Interviewer: One lysine stands out at this site: a charged residue on a target helix, hemmed in by greasy binder side chains. The target is SpoIIID, a bacterial regulator of sporulation, and the binder is a nanobody, both numbered sequentially along the chain.

The target sequence: MQDYIEQRVVEIGKYILATRATVRQVARFFGVSKSTVHKDVTDRLPRINQKMAKEVKKVLEHNKAERHLRGGEATRQKFLRLRQKST

The starting binder: QVQLQESGGGLVQAGGSLRLSCAASRSLFDFFFMNWYRQPPGMQRELVATITTSGRAGYADSVKGRFTISRDRARNTVYLQMNSLKPEDTGVYYCNAIFVDLYVIKAYTYWGQGTQVTVSS

Predicted complex (target, then binder):
Amino acid sequence: MQDYIEQRVVEIGKYILATRATVRQVARFFGVSKSTVHKDVTDRLPRINQKMAKEVKKVLEHNKAERHLRGGEATRQKFLRLRQKST
Amino acid sequence: QVQLQESGGGLVQAGGSLRLSCAASRSLFDFFFMNWYRQPPGMQRELVATITTSGRAGYADSVKGRFTISRDRARNTVYLQMNSLKPEDTGVYYCNAIFVDLYVIKAYTYWGQGTQVTVSS
Repeated sequence: MQDYIEQRVVEIGKYILATRATVRQVARFFGVSKSTVHKDVTDRLPRINQKMAKEVKKVLEHNKAERHLRGGEATRQKFLRLRQKST
Repeated sequence: QVQLQESGGGLVQAGGSLRLSCAASRSLFDFFFMNWYRQPPGMQRELVATITTSGRAGYADSVKGRFTISRDRARNTVYLQMNSLKPEDTGVYYCNAIFVDLYVIKAYTYWGQGTQVTVSS
């Protein structure tokens, strides 16, 4: 694995731990594809620092679960909160 | 122990520019991710810009091309150059530093007090 790739992979991992960013946000920030971010975190990072990769995976799985819930329930709950606030 | 002090906020007309500064108390702040957040009136705090330990910069879509984050290692200071300001950029801007400890895999977060930016139409 080339040094610049290893450096990017570690920075992506740090960035996710620090900001709890989604794969899309990381891709946009680092100027790489979402598939590159995914490969960096799932394939490359474990070979560099397995403990770090495990923690990063937890963040990404939490983000994915929250996005699924946001699709319907979060929108409805936001609407209900706005109506209550205005009264 | 990290202390962050923001400065450079104020009132500016739309289309104008401001430069925010964040002075860090630690001499080795190169080990920190340095960030700018903002809190618009009545809204939640949002990430605006970040600069990594290697100097890689990133931006929210709403400010990309108008804002530039940079740092001065000798002064332990990070800057946010804000150009082409819009009323929507109004808010309290916070400096934020994050250290990621790779031994215990934990992030430590530090916040400044905030500086007000008001962009009039």

Designer: That lysine is the target's K14. The binder's CDR2 loop meets target E11, F29 and F30, CDR1 meets K14 and Y15, and CDR3 reaches from K14, L17 and A18 across to K51, M52 and E55. All structures and binding outcomes here are computed, with no experiment behind them.

Interviewer: The first trial changes the binder by T52→H + V100→K + L102→D. Does that cost us any predicted binding?

Designer: Yes, a great deal, and no reliable pose emerges. Binder T52 originally hydrogen-bonds to target E11 and rests against F29, while V100 and L102 lie along K14. Histidine may crowd the first spot, and lysine may repel K14, but the effects cannot be separated.

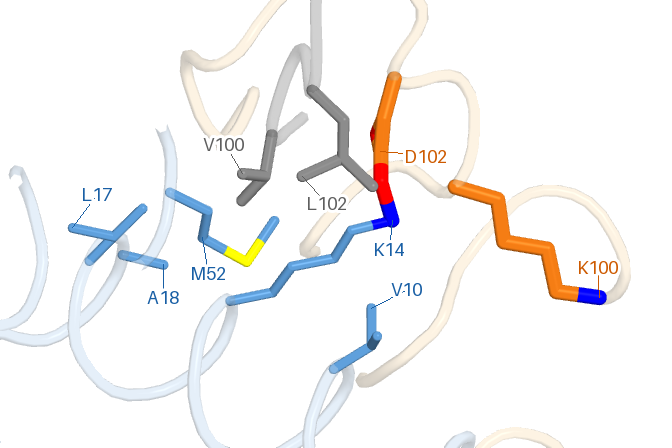
L102→D and V100→K near target K14, L17, A18 and M52, with old side chains gray, new ones orange and target residues blue. Here and below, any dashes link polar atoms that lie close in one sampled model; the text goes by what most predictions agree on, which may be fewer bonds.

Interviewer: True or false: F33→I + S54→L is predicted to cost some binding.

Designer: False; it holds about level. In CDR1, I33 keeps the phenylalanine's contacts with target K14 and Y15. In CDR2, L54 trades the serine's hydrogen bonds to target E11 for contact with Q7, and binder T53 takes over from T52 in bonding to E11. The exchanges may balance, and the starting design remains the incumbent, our best so far.

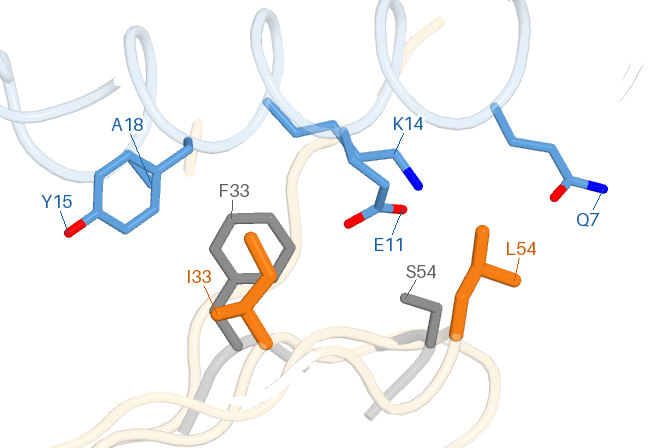
F33→I and S54→L beside target Q7, E11, K14 and Y15.

Interviewer: Choose a label for T52→N + S54→Y + V104→G: beneficial, detrimental or neutral.

Designer: Strongly detrimental in the prediction, with no dependable placement. Binder T52 and S54 both hydrogen-bond to target E11, so replacing them together may dismantle that anchor. V104 only grazes target K51, although glycine there could loosen CDR3.

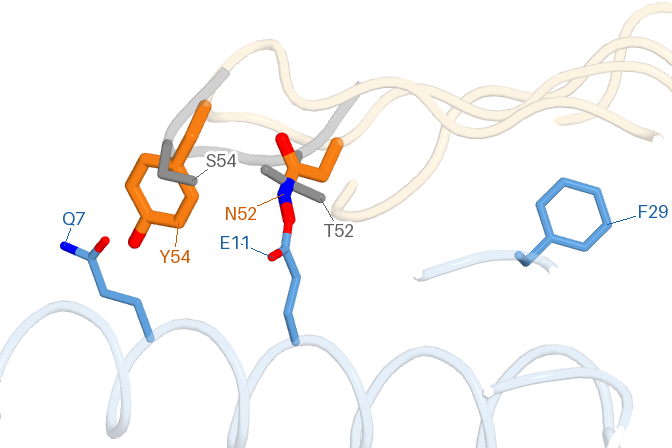
T52→N and S54→Y near target Q7, E11 and F29.

Interviewer: Should I105→A + A107→V be avoided?

Designer: As a pair, yes; predicted binding drops. Binder I105 spreads across target L17, K51, M52 and E55, whereas alanine reaches only K51. V107 gains firmer contact with L17, and a CDR3 backbone hydrogen bond moves from Y103 with target K51 to L102 with target N49. Those adjustments apparently cannot replace the isoleucine's bulk.

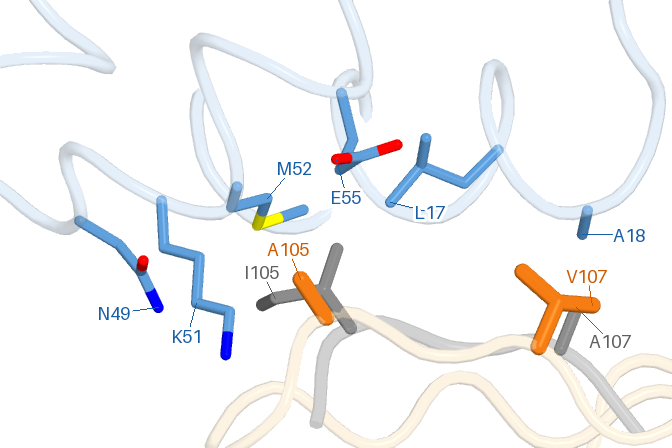
I105→A and A107→V among target L17, A18, K51, M52 and E55.

Interviewer: Is there a predicted price for T52→W + V100→W + V104→Y?

Designer: A heavy one, and the complex becomes uncertain. Binder T52 sits between target E11 and F29, and V100 against K14. Large rings probably overfill these spots, though tyrosine at the peripheral position 104 could contribute too.

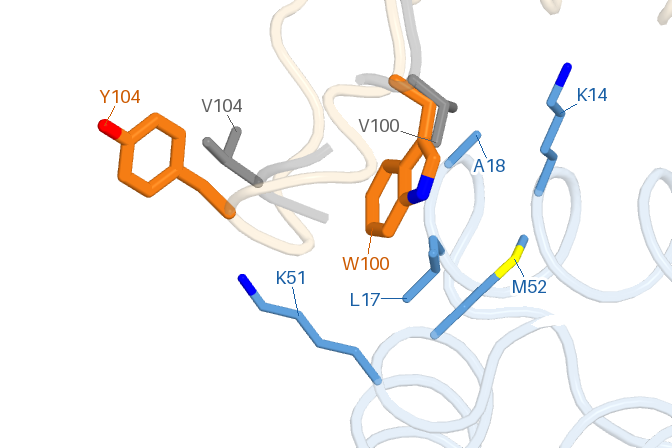
V100→W and V104→Y near target K14, L17, K51 and M52, with the variant laid onto the earlier design's pose.

Interviewer: True or false: Y59→F + I105→P weakens modelled binding.

Designer: True, it weakens. Proline keeps contact with target K51 and E55 but gives up the hydrophobic L17 and M52, and it also constrains the backbone. Binder position 59 loses just a glancing touch on target F29, so I suspect position 105 more.

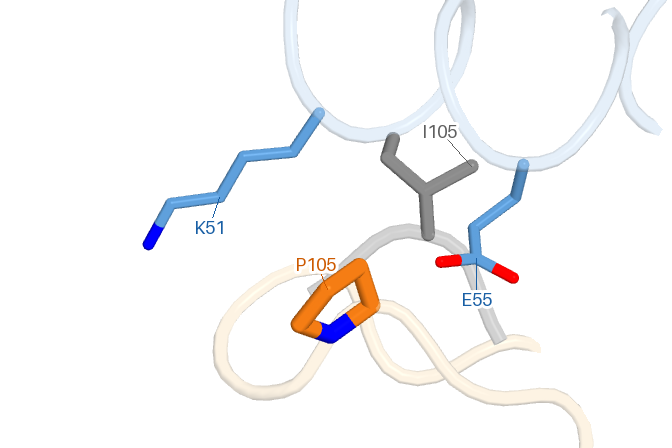
I105→P beside target K51 and E55, with the old binder laid onto the new pose.

Interviewer: Which label fits F32→D + S54→L?

Designer: Beneficial, by the prediction, and both changes enter the incumbent. Binder F32 has no stable partner, but D32 lies against target K14 and forms a salt bridge with it. L54 replaces the serine's hydrogen bonds with packing against target Q7 and E11. The new charge pair is the likelier source of the gain, though it is not tested alone.

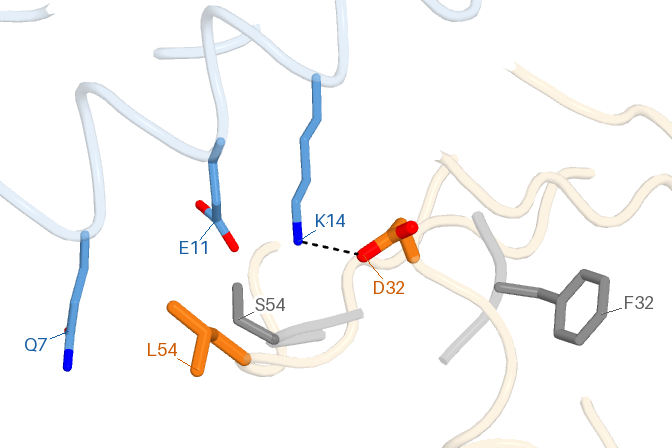
F32→D and S54→L with target Q7, E11 and K14.

Interviewer: Should we steer clear of V104→T + I105→A?

Designer: Yes, computed binding falls. Binder position 104 skims target K51 either way, but A105 retains only E55, losing L17, K51 and M52. The backbone bond again moves from target K51 to N49. With different companion changes giving the same result, shortening I105 looks like the cause.

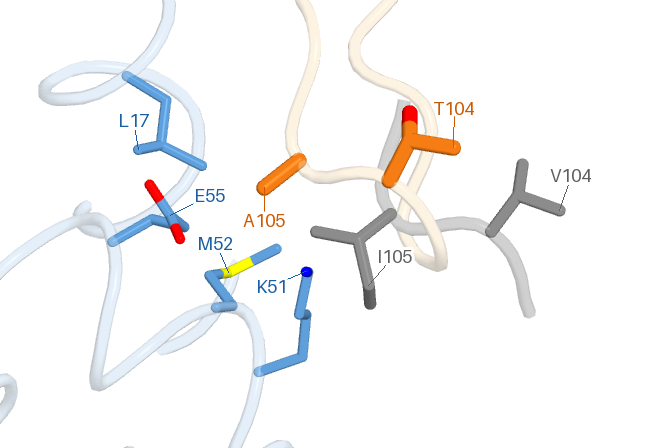
V104→T and I105→A near target L17, K51, M52 and E55.

Interviewer: Does D32→N + A57→T + G58→S cost us anything?

Designer: No, predicted binding roughly holds, and the incumbent stays. N32 still touches target K14, but without a charge it loses the salt bridge. In CDR2, position 57 loses its faint touch on target F29, while S58 settles against that ring. This added contact may offset the lost charge pair.

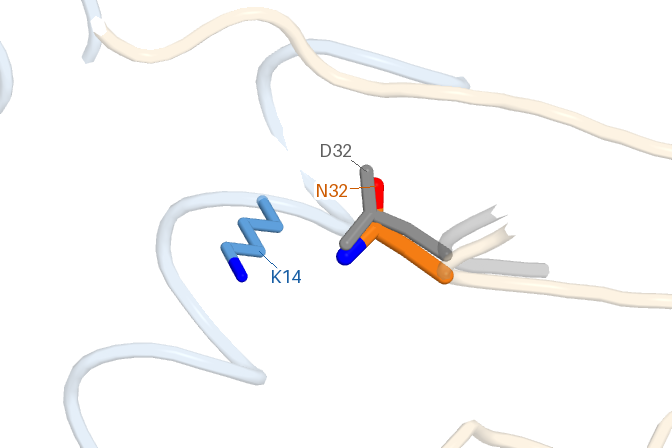
D32→N beside target K14.

Interviewer: True or false: D32→E + F33→E + A57→Y sacrifices binding.

Designer: True; the predicted loss is large, with no trustworthy pose. E32 keeps the charge that pairs with target K14, but E33 puts an acid where a ring lies against K14 and Y15. Burying it could be costly, and tyrosine at 57 might crowd target F29. No single change can be blamed.

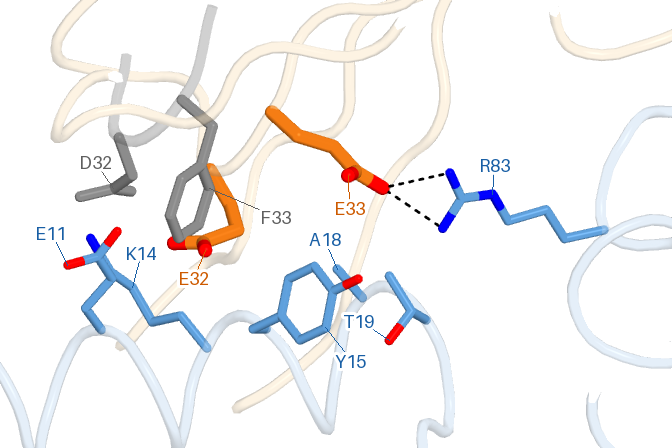
D32→E and F33→E near target E11, K14, Y15 and A18.

Interviewer: Beneficial, detrimental or neutral for R56→V + L102→D + A107→V?

Designer: Beneficial in the model, and all three are carried forward. V56 gives up the arginine's salt bridge to target E11 but rests against both F29 and F30, a natural setting for a hydrophobic residue. D102 trades the leucine's contact with target M52 for a salt bridge to K14 and a backbone bond to N49. V107 reaches target L17 as well as A18.

The pose also shifts: binder T52 gains contact with F29 and T53 a backbone bond to E11, while Y103 loses its bond to K51 and I105 leaves L17. The credit belongs to the set. L102→D and A107→V each appear in an earlier losing trial, so a loss need not condemn every change in it.

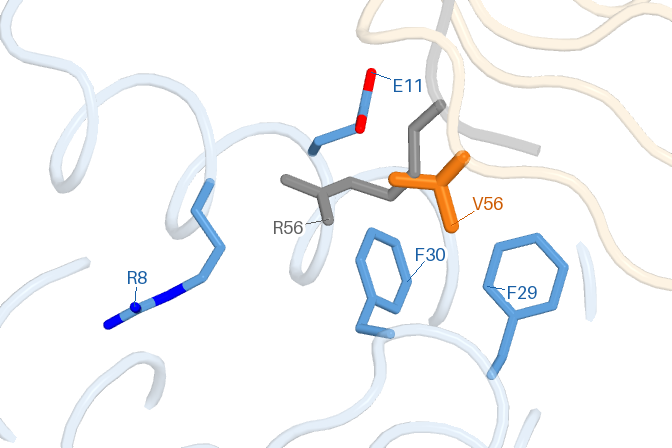
R56→V among target R8, E11, F29 and F30.

Interviewer: Should T53→F + G58→S be avoided?

Designer: No, it boosts predicted binding and becomes the incumbent. F53 keeps the backbone bond to target E11, and the contacts show no clear role for its ring. S58 presses against target F29, which glycine scarcely reaches, and binder Y103 regains its backbone bond to K51. These may help, but G58→S also appears in a neutral trial, so the cause is unsettled.

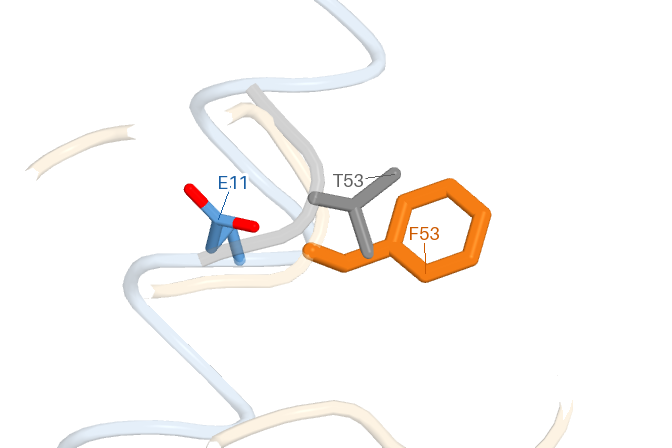
T53→F beside target E11.

Interviewer: Does V100→E + Y103→D cost any binding?

Designer: Yes, the predicted loss is severe, and the binder has no convincing placement. Binder V100 lies against target K14, and Y103 bonds through its backbone to K51. Acids near lysines sound attractive, but these join D101 and D102 in an unbroken acidic run. Mutual repulsion and lost hydrophobic surface may outweigh any attraction.

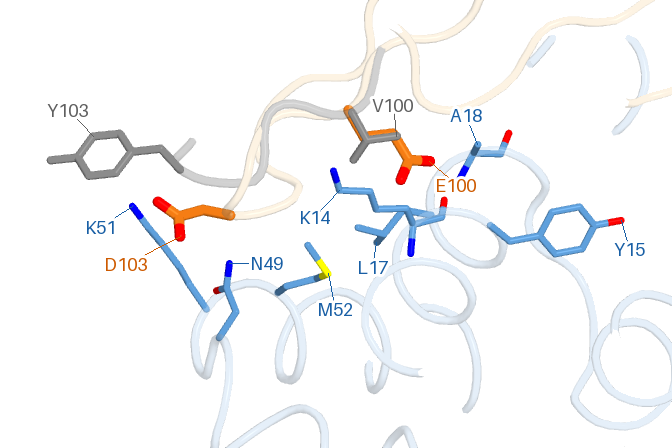
V100→E and Y103→D near target K14, N49, K51 and M52, with the variant laid onto the earlier design's pose.

Interviewer: True or false: D30→T + D101→S gives up some binding.

Designer: False; modelled binding is about the same, so the incumbent stands. Neither binder position holds a lasting target contact, before or after. Nearby, D102 loses its packing and salt bridge with target K14, while V100 gains a backbone bond to it, perhaps compensating.

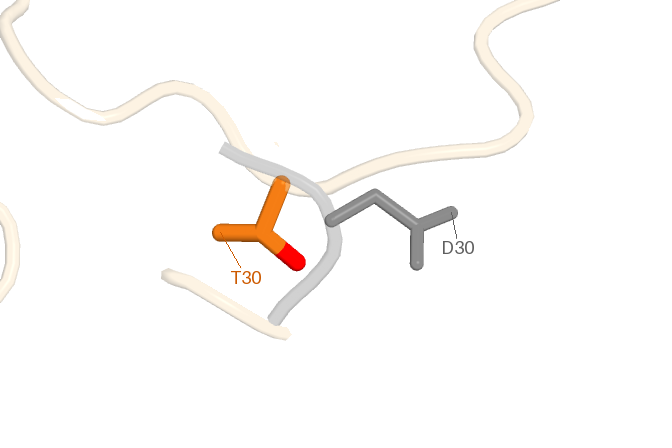
D30→T, with no target residue close enough to draw.

Interviewer: What label would you give F33→I + V104→T?

Designer: Neutral in the prediction, and neither is kept. I33 holds on to target Y15 but lets go of K14 and A18, and position 104 still just brushes K51. Binder D102 also loses packing with K14, and V107 with A18. The contacts do not explain why this costs so little.

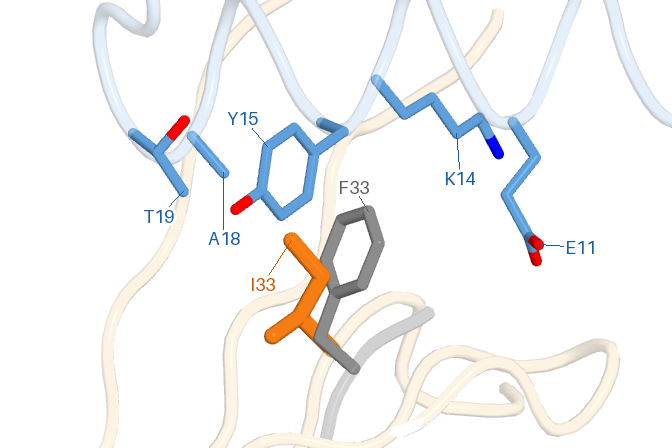
F33→I near target K14, Y15 and A18.

Interviewer: Is T52→K + F53→L one to avoid?

Designer: Yes, predicted binding drops sharply. K52 lies against target F29 and F30 and loses the threonine's hydrogen bond to E11, despite its complementary charge. L53 loses the backbone bond to E11 too. Binder V56 comes away from both phenylalanines, and D102 loses its salt bridge to K14. The long lysine probably displaces CDR2.

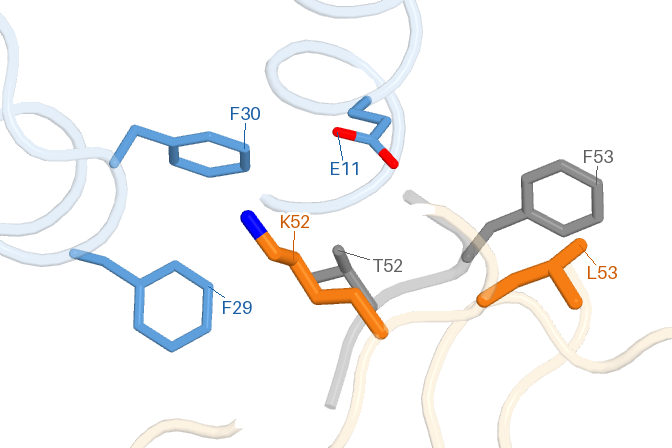
T52→K and F53→L with target E11, F29 and F30.

Interviewer: Which design comes out best overall?

Designer: The one carrying F32→D + T53→F + S54→L + R56→V + G58→S + L102→D + A107→V. Its predicted binding is far better than the start's, and its interface is modelled with confidence.

Its sequence: QVQLQESGGGLVQAGGSLRLSCAASRSLFDFDFMNWYRQPPGMQRELVATITFLGVASYADSVKGRFTISRDRARNTVYLQMNSLKPEDTGVYYCNAIFVDDYVIKVYTYWGQGTQVTVSS

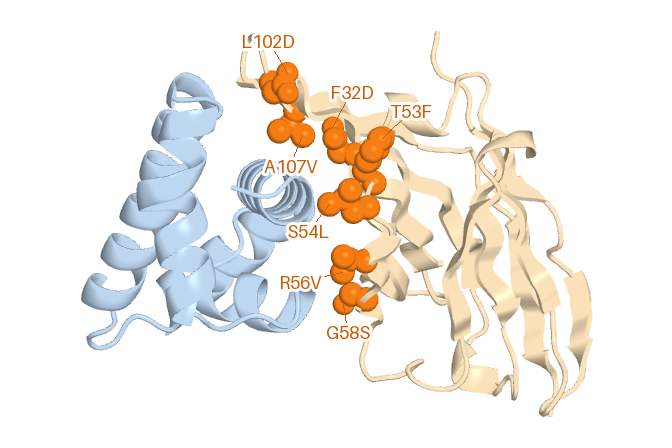
The whole final complex, with the target pale blue, the binder pale orange and side chains that differ from the start as orange spheres.

Interviewer: So what does this target want from a binder?

Designer: Around target K14, the predictions favor aspartates at binder positions 32 and 102, though either salt bridge can be lost in a neutral trial. They also favor hydrophobic neighbors there: valine at 100, and phenylalanine or isoleucine at 33. At target E11, they favor the small hydroxyl-bearing T52, supported by backbone bonds from 53 and 54. Compact V56 and S58 suit the target's F29 and F30 patch, while I98, I105 and V107 cover the surface formed by L17, A18 and M52.

The predictions discourage shrinking I105, putting larger residues at 52, placing charge or bulk at 100, and adding acids at 33 or 103. Those warnings are inferences from combined changes, best supported at 52, 100 and 105, where every replacement tried belongs to a design predicted to bind less well.